Student: The target is an antibiotic biosynthesis monooxygenase from Cupriavidus sp. SK-4: MGVNAMPGSGTVIMTTDLRIKENEEQAAIGILDALAASSRAEQGCVSYCYYRAKGDKATYFLLEKWEDKAAFARHRESAHLRSGLDALAALWELPPAFKAWIEA

The starting binder is an antibody Fv: VH: QVQLQESGPGLVKPSQTLSLSCTVSGGSVNNWEVSWSWIRQYPGKGLEWIGYIYYKGKTVYNPSLKSRITISQHTSENQFSLKLNSVTVADTAVYYCARTPLIVIDNDPIVIWGQGTMVTVSS VL: QSVLTQPPSASGSPGQSVTISCTGTSSDFLRHSDVSWYQHHPGKAPKLIISENSIRPSGVPDRFSGSKSGNTASLTVSGLQAEDEAEYYCSSVDDERRYVFGGGTKLTVL

This is the structural model for those sequences.
């Protein structure tokens, strides 16, 4: 199928920088694993991954990609996101830093 | 439309505590996607960020003021507040509350300010 | 001392363009941080006119534009109008998620 199959203009790409309190890293990983699994199961989730900074146990990076704004809006309202945020907020050393991206 | 309005006394004596409230209308103060800030402008000077409160009552404060600041959420009144202890004439300013985003999507309003309230510290 | 440095004043005649600079006092600060610009008319609330270096919120005229190169951000006001006379502040967020403001620039329309 030709050019008509090209997506992209509605795709949502979001990153999150997290700083976790000292000695809370394993609890944060447990919460992030559950949140990632539930988020990947949502309709319209293209990918949902997180990573730890190579030289810093407390610094994490999330990369999310959603098919369109509607999919991301449903994610923002989901019970599993609210539950994940509630649990994770107790472990934040700093506020999360969010950033939106476009394809280069 | 979210709107913010500051309230509190316009005159405070030195060494007392300055207390201000910000009433949020058209939206909830209990919103994980934003932070709720206090900013001030000293007469003839620029803007100075005081601090903000974000999800689950967590705060970030300007280090130069941190020992004197308390910012709190009051969900039942849909308000957040500033207390600044031990004021001097250097704390005379117009005080603004603002909604500052944690998440920005497209052309949503990124920062919403109150109209400001003048606070004079004088004996 | 401000983390961000702006010229204290700028001026231009109606119809001209004026550029206001904002430079990090640390040589790398703005290489790694996004800049916002606020317009402030005396007696009114400040208004966000540029976010994320160059993004114009809805309702901001397209004669306002922003850019960043290295450690210096710039706000350009083209087609200058009398209503553009105001104070302009750059702002950013540091590594501990604290907001910082430049000292402000008073723009005069001649």
């Amino acid at each position: 199928m030709g050019v008509n199959a090209m997506p992209g203009s509605g795709t949502v790409i979001m990153t999150t920088d997290l700083r976790i309190k000292e000695n809370e890293e394993q609890a944060a990983i447990g919460i992030l694993d559950a949140l990632a699994a539930s988020s990947r199961a949502e309709q319209g989730c293209v990918s949902y991954c997180y990573y730890r900074a190579k030289g810093d146990k407390a610094t994490y990076f999330l990369l999310e990609k959603w098919e369109d704004k509607a999919a991301f809006a449903r994610h923002r309202e989901s019970a599993h996101l609210r539950s994940g945020l509630d649990a994770l907020a107790a472990l934040w050393e700093l506020p999360p830093a969010f950033k939106a991206w476009i394809e280069a | 439309q979210v709107q913010l309005q500051e309230s509190g006394p316009g005159l405070v004596k030195p060494s007392q505590t300055l207390s201000l409230s910000c009433t949020v209308s058209g939206g909830s103060v209990n919103n994980w996607e934003v932070s709720w800030s206090w900013i001030r402008q000293y007469p003839g000077k620029g803007l100075e960020w005081i601090g903000y409160i974000y999800y689950k009552g967590k705060t970030v404060y300007n280090p130069s003021l941190k020992s004197r600041i308390t910012i709190s959420q009051h969900t039942s009144e849909n308000q957040f507040s500033l207390k600044l202890n031990s004021v001097t004439v250097a704390d005379t300013a117009v005080y603004y509350c603002a909604r500052t985003p944690l998440i920005v999507i497209d052309n949503d309003p990124i920062v919403i300010w109150g109209q400001g309230t003048m606070v004079t510290v004088s004996s | 001392q401000s983390v961000l440095t702006q010229p204290p004043s700028a001026s231009g005649s109606p119809g001209q363009s004026v550029t206001i600079s904002c430079t990090g006092t640390s040589s790398d600060f703005l290489r790694h941080s996004d800049v916002s610009w606020y317009q402030h008319h005396p007696g009114k609330a400040p208004k966000l006119i540029i976010s994320e270096n160059s993004i114009r919120p809805s309702g901001v005229p397209d004669r306002f534009s922003g850019s960043k190169s290295g450690n210096t951000a710039s706000l350009t006001v083209s087609g200058l109008q009398a209503e553009d006379e105001a104070e302009y502040y750059c702002s950013s967020v540091d590594d501990e998620r604290r907001y910082v403001f430049g000292g402000g620039t008073k723009l005069t329309v001649l």

Where does it sit?

Tutor: It covers a hydrophobic patch that includes target Phe72, Leu81, Leu85, Trp92, Pro95 and Phe98, bordered by the charges of Lys69, Arg76, Asp86 and Lys99. All structures and binding effects here are computed, with no assay behind them. Binder residues carry VH or VL and are numbered sequentially along each chain; the others belong to the target.

Student: What happens with VH Y55D and VL R97F?

Tutor: VH Tyr55 lies against target Leu85, Asp86, Ala89 and Trp92 and hydrogen-bonds to Asp86. VL Arg97 touches Leu94, Pro95 and Ala97 and hydrogen-bonds to the backbone of Asp17 and Pro95. The variant ranks far lower. It has no reliable placement, so repulsion between the new aspartate and Asp86 is only a guess.

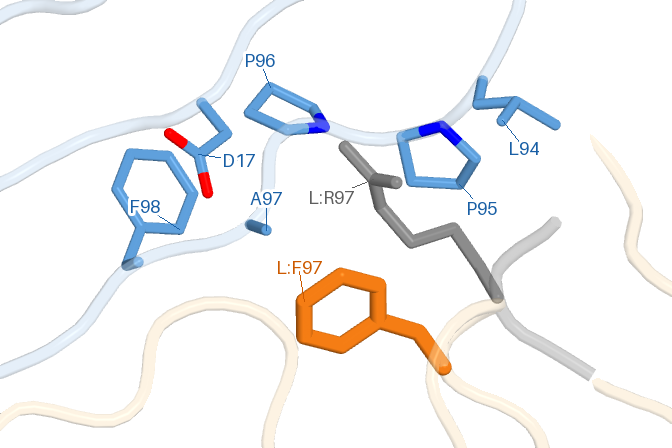
VL R97F is shown with target Asp17 and Leu94 through Phe98, with the old side chain gray, the new one orange and the target blue. Dashes in these pictures mark polar contacts in a single prediction; the text follows the consensus of the predictions, so the two can differ.

Student: And VH Y55M with VH L102G?

Tutor: This replaces the same tyrosine and VH Leu102, which rests on target Phe98. Predicted binding is greatly reduced. Methionine keeps Leu85 and Trp92 but loses the hydrogen bond, glycine makes no lasting contact, and the binder shifts, breaking its salt bridge to Lys69. Either edit could be removing an anchor.

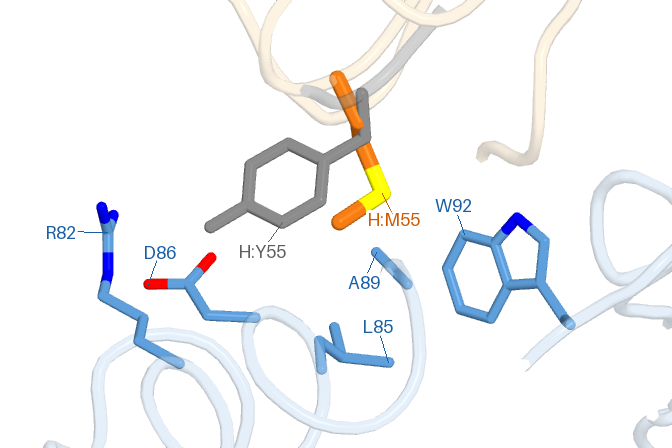
VH Y55M is shown with target Arg82, Leu85, Asp86, Ala89 and Trp92.

Student: What about VH Y55S with VL E96Y?

Tutor: Besides the tyrosine, this changes VL Glu96, which only grazes target Leu94. It ranks far lower, and no dependable complex emerges. The shared loss of VH Tyr55 suggests that its ring and hydroxyl suit this partly polar surface, though it is never edited alone.

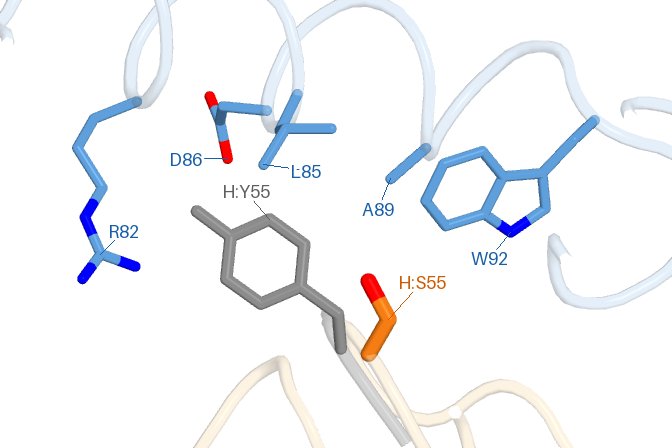
VH Y55S is shown with target Arg82, Leu85, Asp86, Ala89 and Trp92.

Student: How do VH E33Y and VH D106S fare?

Tutor: VH Glu33 forms a salt bridge with target Arg76, and VH Asp106 with Lys69. Predicted binding is sharply reduced. Tyrosine still leans on Arg76, but serine holds nothing, and both bridges disappear. These basic helix residues probably need acidic partners, though the two losses cannot be separated.

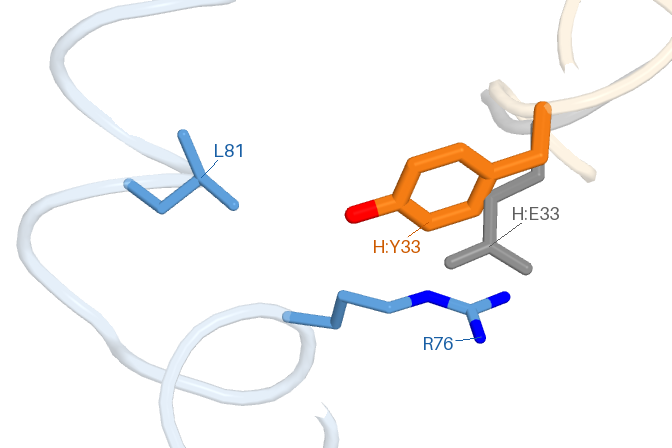
VH E33Y is shown with target Arg76 and Leu81.

Student: What of VL D95S and VL E96R?

Tutor: Both original acids merely brush target Leu94. This variant ranks higher and becomes the parent sequence. VL Ser95 stays peripheral, while VL Arg96 lies against Leu94 and pairs with Glu93. Shedding negative charge near that acidic loop may help, but the new bridge need not be the cause.

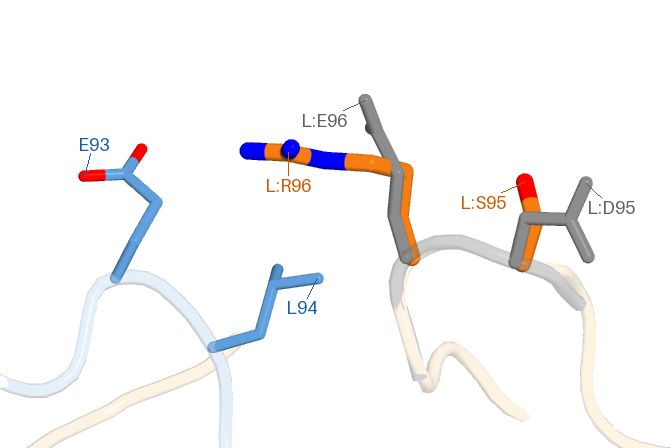
VL E96R and D95S are shown with target Glu93 and Leu94.

Student: And VH L102I with VL D34S?

Tutor: VH Leu102 contacts target Phe98, and VL Asp34 pairs with Lys99. Predicted binding is reduced. Isoleucine still meets Phe98 while serine loses Lys99, making the missing salt bridge the likelier cause.

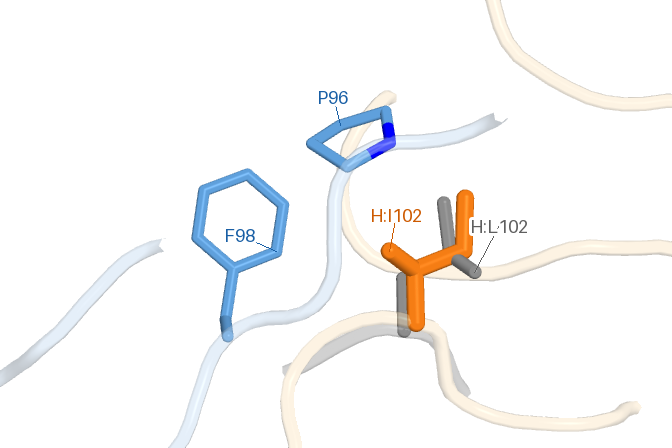
VH L102I is shown with target Pro96 and Phe98.

Student: What does VH T100N do alone?

Tutor: VH Thr100 has no stable contact with the target. Predicted binding is improved, and the edit joins the parent sequence. Asparagine makes no steady contact either, but VH Ile105 gains target Met14 and Lys69, so the edit may act by adjusting the CDR-H3 loop that carries both positions.

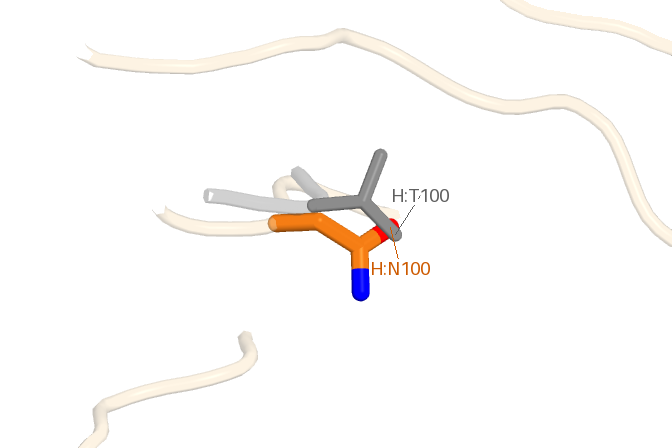
VH T100N is shown with no target residue near enough to draw.

Student: How about VH I105F with VL D34E?

Tutor: VH Ile105 now nestles against target Met14, Lys69 and Phe72, and VL Asp34 bridges to Lys99. The variant ranks lower. Glutamate preserves the bridge, whereas phenylalanine keeps Phe72 but trades Met14 and Lys69 for Arg76. The ring may fit less well.

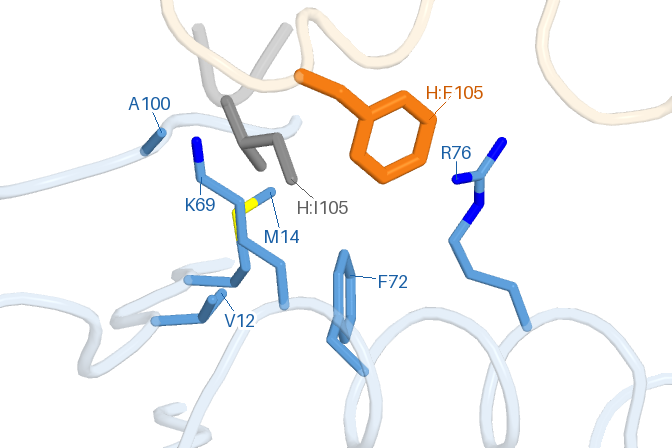
VH I105F is shown with target Val12, Met14, Lys69, Phe72, Arg76 and Ala100.

Student: And VL R97A?

Tutor: VL Arg97 touches target Leu94, Pro95 and Ala97 and hydrogen-bonds to the Pro95 backbone. Predicted binding is essentially unchanged, and the parent sequence stays. Alanine retains only its packing against Pro95. Perhaps arginine's extra contacts just repay the cost of immobilizing a long, well-hydrated side chain.

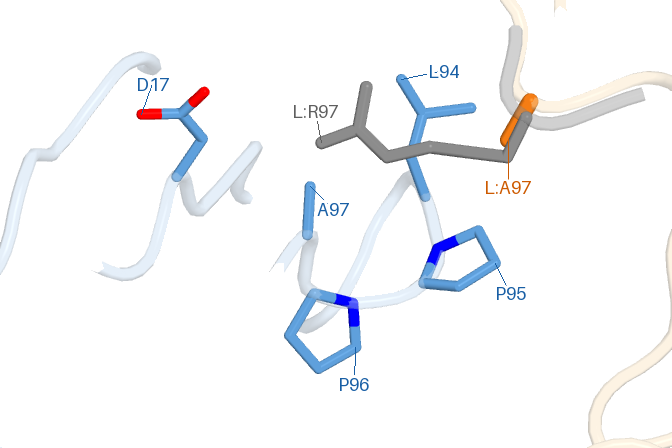
VL R97A is shown with target Asp17 and Leu94 through Ala97.

Student: What about VH I105F by itself?

Tutor: The isoleucine again starts against target Met14, Lys69 and Phe72. This variant ranks lower. Phenylalanine reaches Val12, Lys69 and Phe72 but misses Met14. The edit is unfavorable on its own, which suggests that shape matters here as well as hydrophobicity.

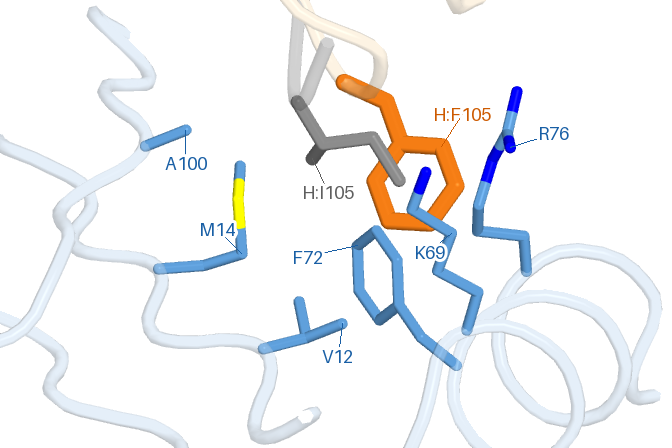
VH I105F is shown with target Val12, Met14, Lys69, Phe72, Arg76 and Ala100.

Student: What comes of VH Y54W and VH K58W?

Tutor: VH Tyr54 rests on target Trp92 and Pro95, while VH Lys58 hydrogen-bonds to the Ala89 backbone near the like-charged Lys21. The variant ranks about level, so neither edit is kept. VH Trp54 adds Pro96, and VH Trp58 covers Trp92, Glu93 and Pro95. However, VH Tyr52 and VH Tyr55 lose packing, possibly cancelling the gain.

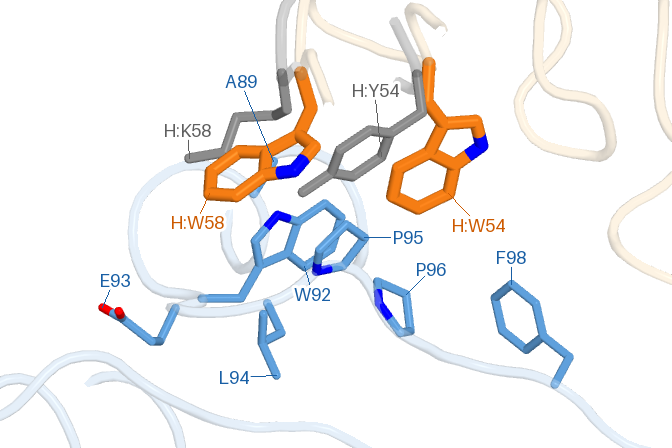
VH K58W and Y54W are shown with target Ala89, Trp92 through Pro96, and Phe98.

Student: And VH W32Q with VH V60L?

Tutor: VH Trp32 spans target Arg76, Leu81 and Leu85, and VH Val60 touches Pro95. Predicted binding is reduced. Leucine keeps Pro95, but glutamine finds no steady partner, so the cost probably comes from uncovering the target's helical leucines.

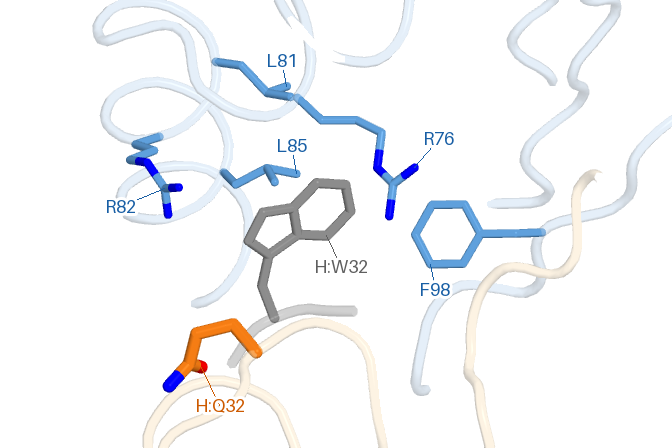
VH W32Q is shown with target Arg76, Leu81, Arg82, Leu85 and Phe98.

Student: What about VH W32I with VH I105E?

Tutor: These replace that tryptophan and the isoleucine on target Met14, Lys69 and Phe72. The variant ranks far lower. The binder shifts, with VH Ile32 meeting Leu85 and Trp92, VH Glu105 pairing with Arg76, and VL Arg96 losing Glu93. The new salt bridge apparently cannot make up for the disrupted hydrophobic packing.

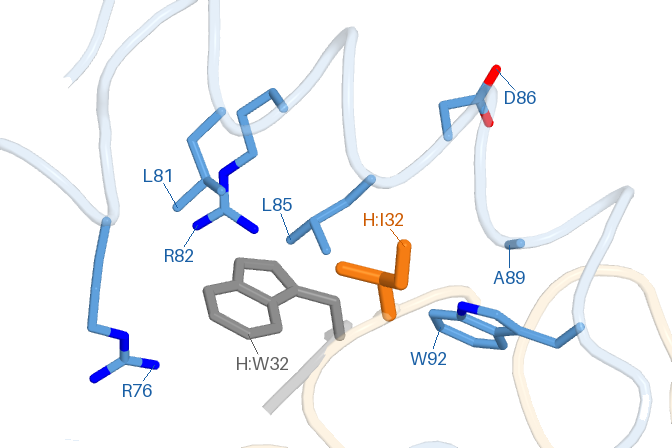
VH W32I is shown with target Arg76, Leu81, Arg82, Leu85, Asp86, Ala89 and Trp92.

Student: How do VL D34E and VL R96K compare?

Tutor: VL Asp34 pairs with target Lys99, and VL Arg96 pairs with Glu93 while touching Leu94. Predicted binding is about unchanged, and the parent sequence stands. Glutamate holds Lys99, but lysine only skims Leu94. Either acid seems acceptable at VL position 34, and the Glu93 bridge looks dispensable.

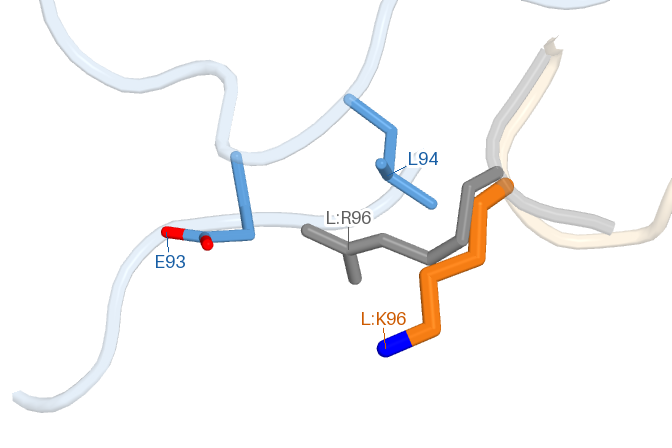
VL R96K is shown with target Glu93 and Leu94.

Student: And VH I110T with VL R31E?

Tutor: Neither original residue steadily touches the target. The variant ranks higher and becomes the parent sequence. The new residues make no steady contact either. Elsewhere, VH Tyr54 gains Pro96, VH Lys58 hydrogen-bonds to the Trp92 backbone, and VH Tyr55 gains a hydrogen bond to Arg82 while losing its packing on Leu85, Asp86 and Trp92. These mixed changes do not clearly explain the result.

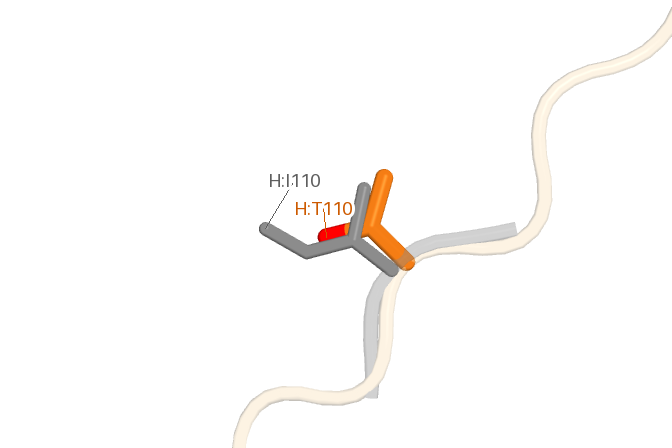
VH I110T is shown with no target residue near enough to draw.

Student: What happens with VH Y55E and VH K56R?

Tutor: VH Tyr55 now hydrogen-bonds to target Arg82 and Asp86, while VH Lys56 bridges to Asp86 and touches Ala89. Predicted binding is reduced. Arginine keeps the bridge. Glutamate pairs with Arg82 and touches Trp92, but sits close to Asp86. Neutral tyrosine probably suits these neighboring opposite charges better.

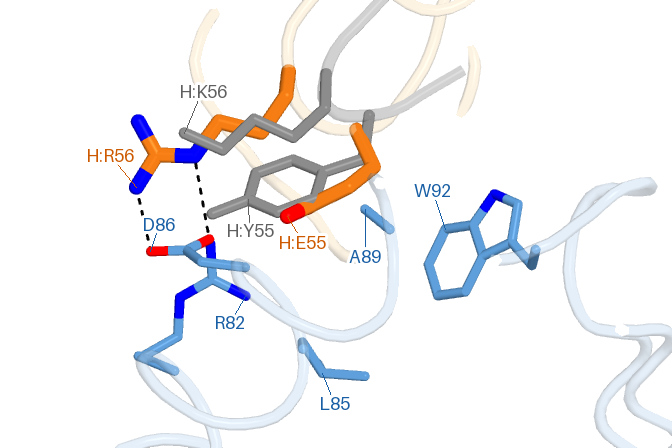
VH Y55E and K56R are shown with target Arg82, Leu85, Asp86, Ala89 and Trp92.

Student: What about the reversal VL R96E?

Tutor: VL Arg96 still bridges to target Glu93 and lies on Leu94. The variant ranks about the same, and arginine stays. Glutamate only grazes Arg19 and Leu94, so the bridge appears to add little. The earlier gain may owe something to VL D95S, which is never tested alone.

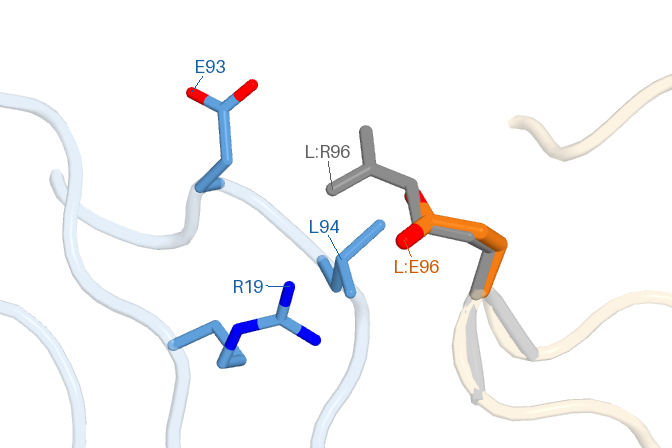
VL R96E is shown with target Arg19, Glu93 and Leu94.

Student: And VH Y54R with VH V60Y?

Tutor: VH Tyr54 covers target Trp92, Pro95 and Pro96, and VH Val60 touches Pro95. This variant ranks lower. Both replacements touch Pro95, and arginine hydrogen-bonds to the Pro96 backbone but gives up Trp92. VH Lys56 also loses its Asp86 bridge. An aromatic at VH position 54 likely suits this ring-rich loop, though extra bulk at VH position 60 could share the blame.

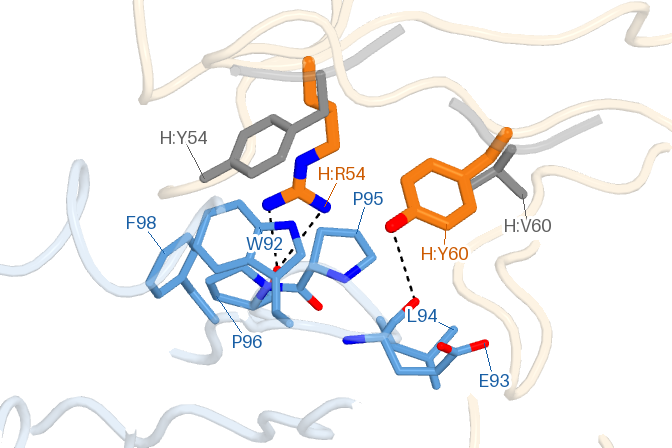
VH Y54R and V60Y are shown with target Trp92 through Pro96, and Phe98.

Student: Which design ranks highest overall?

Tutor: It carries VH T100N and I110T with VL R31E, D95S and E96R, ranks far above the start, and has a confidently predicted interface: VH: QVQLQESGPGLVKPSQTLSLSCTVSGGSVNNWEVSWSWIRQYPGKGLEWIGYIYYKGKTVYNPSLKSRITISQHTSENQFSLKLNSVTVADTAVYYCARNPLIVIDNDPTVIWGQGTMVTVSS VL: QSVLTQPPSASGSPGQSVTISCTGTSSDFLEHSDVSWYQHHPGKAPKLIISENSIRPSGVPDRFSGSKSGNTASLTVSGLQAEDEAEYYCSSVDSRRRYVFGGGTKLTVL

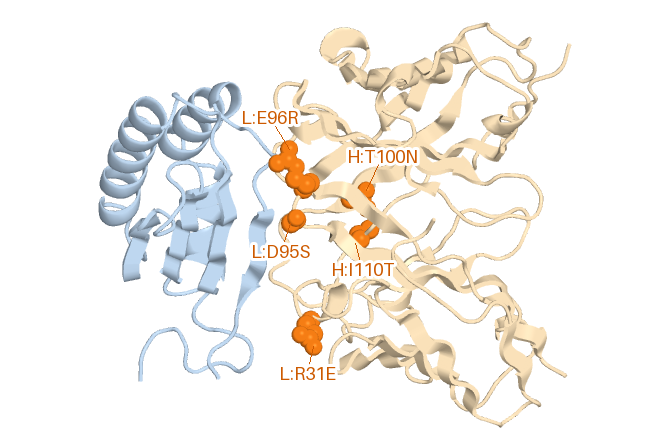
The final complex shows the target in pale blue, the binder in pale orange and the side chains changed from the start as orange spheres.

Student: So what does this target want from a binder?

Tutor: The predictions favor well-fitted hydrophobic groups: VH Trp32 over target Leu81 and Leu85, an aromatic at VH position 54 against Trp92 and Pro95, aliphatic VH Leu102 and VH Ile103 on Phe98, and VH Ile105 on Phe72. Around them, they favor VH Tyr55 by Arg82 and Asp86, a base at VH position 56 facing Asp86, and acids at VH positions 33 and 106 and VL position 34, facing Arg76, Lys69 and Lys99 respectively. Much of this is inferred from paired edits.

VL positions 96 and 97 are tolerant, and residues without direct contacts, such as VH Asn100, can improve predicted binding. The predictions argue against removing those acids, putting phenylalanine at VH position 105, making the hydrophobic anchors polar, or placing a negative charge beside target Asp86.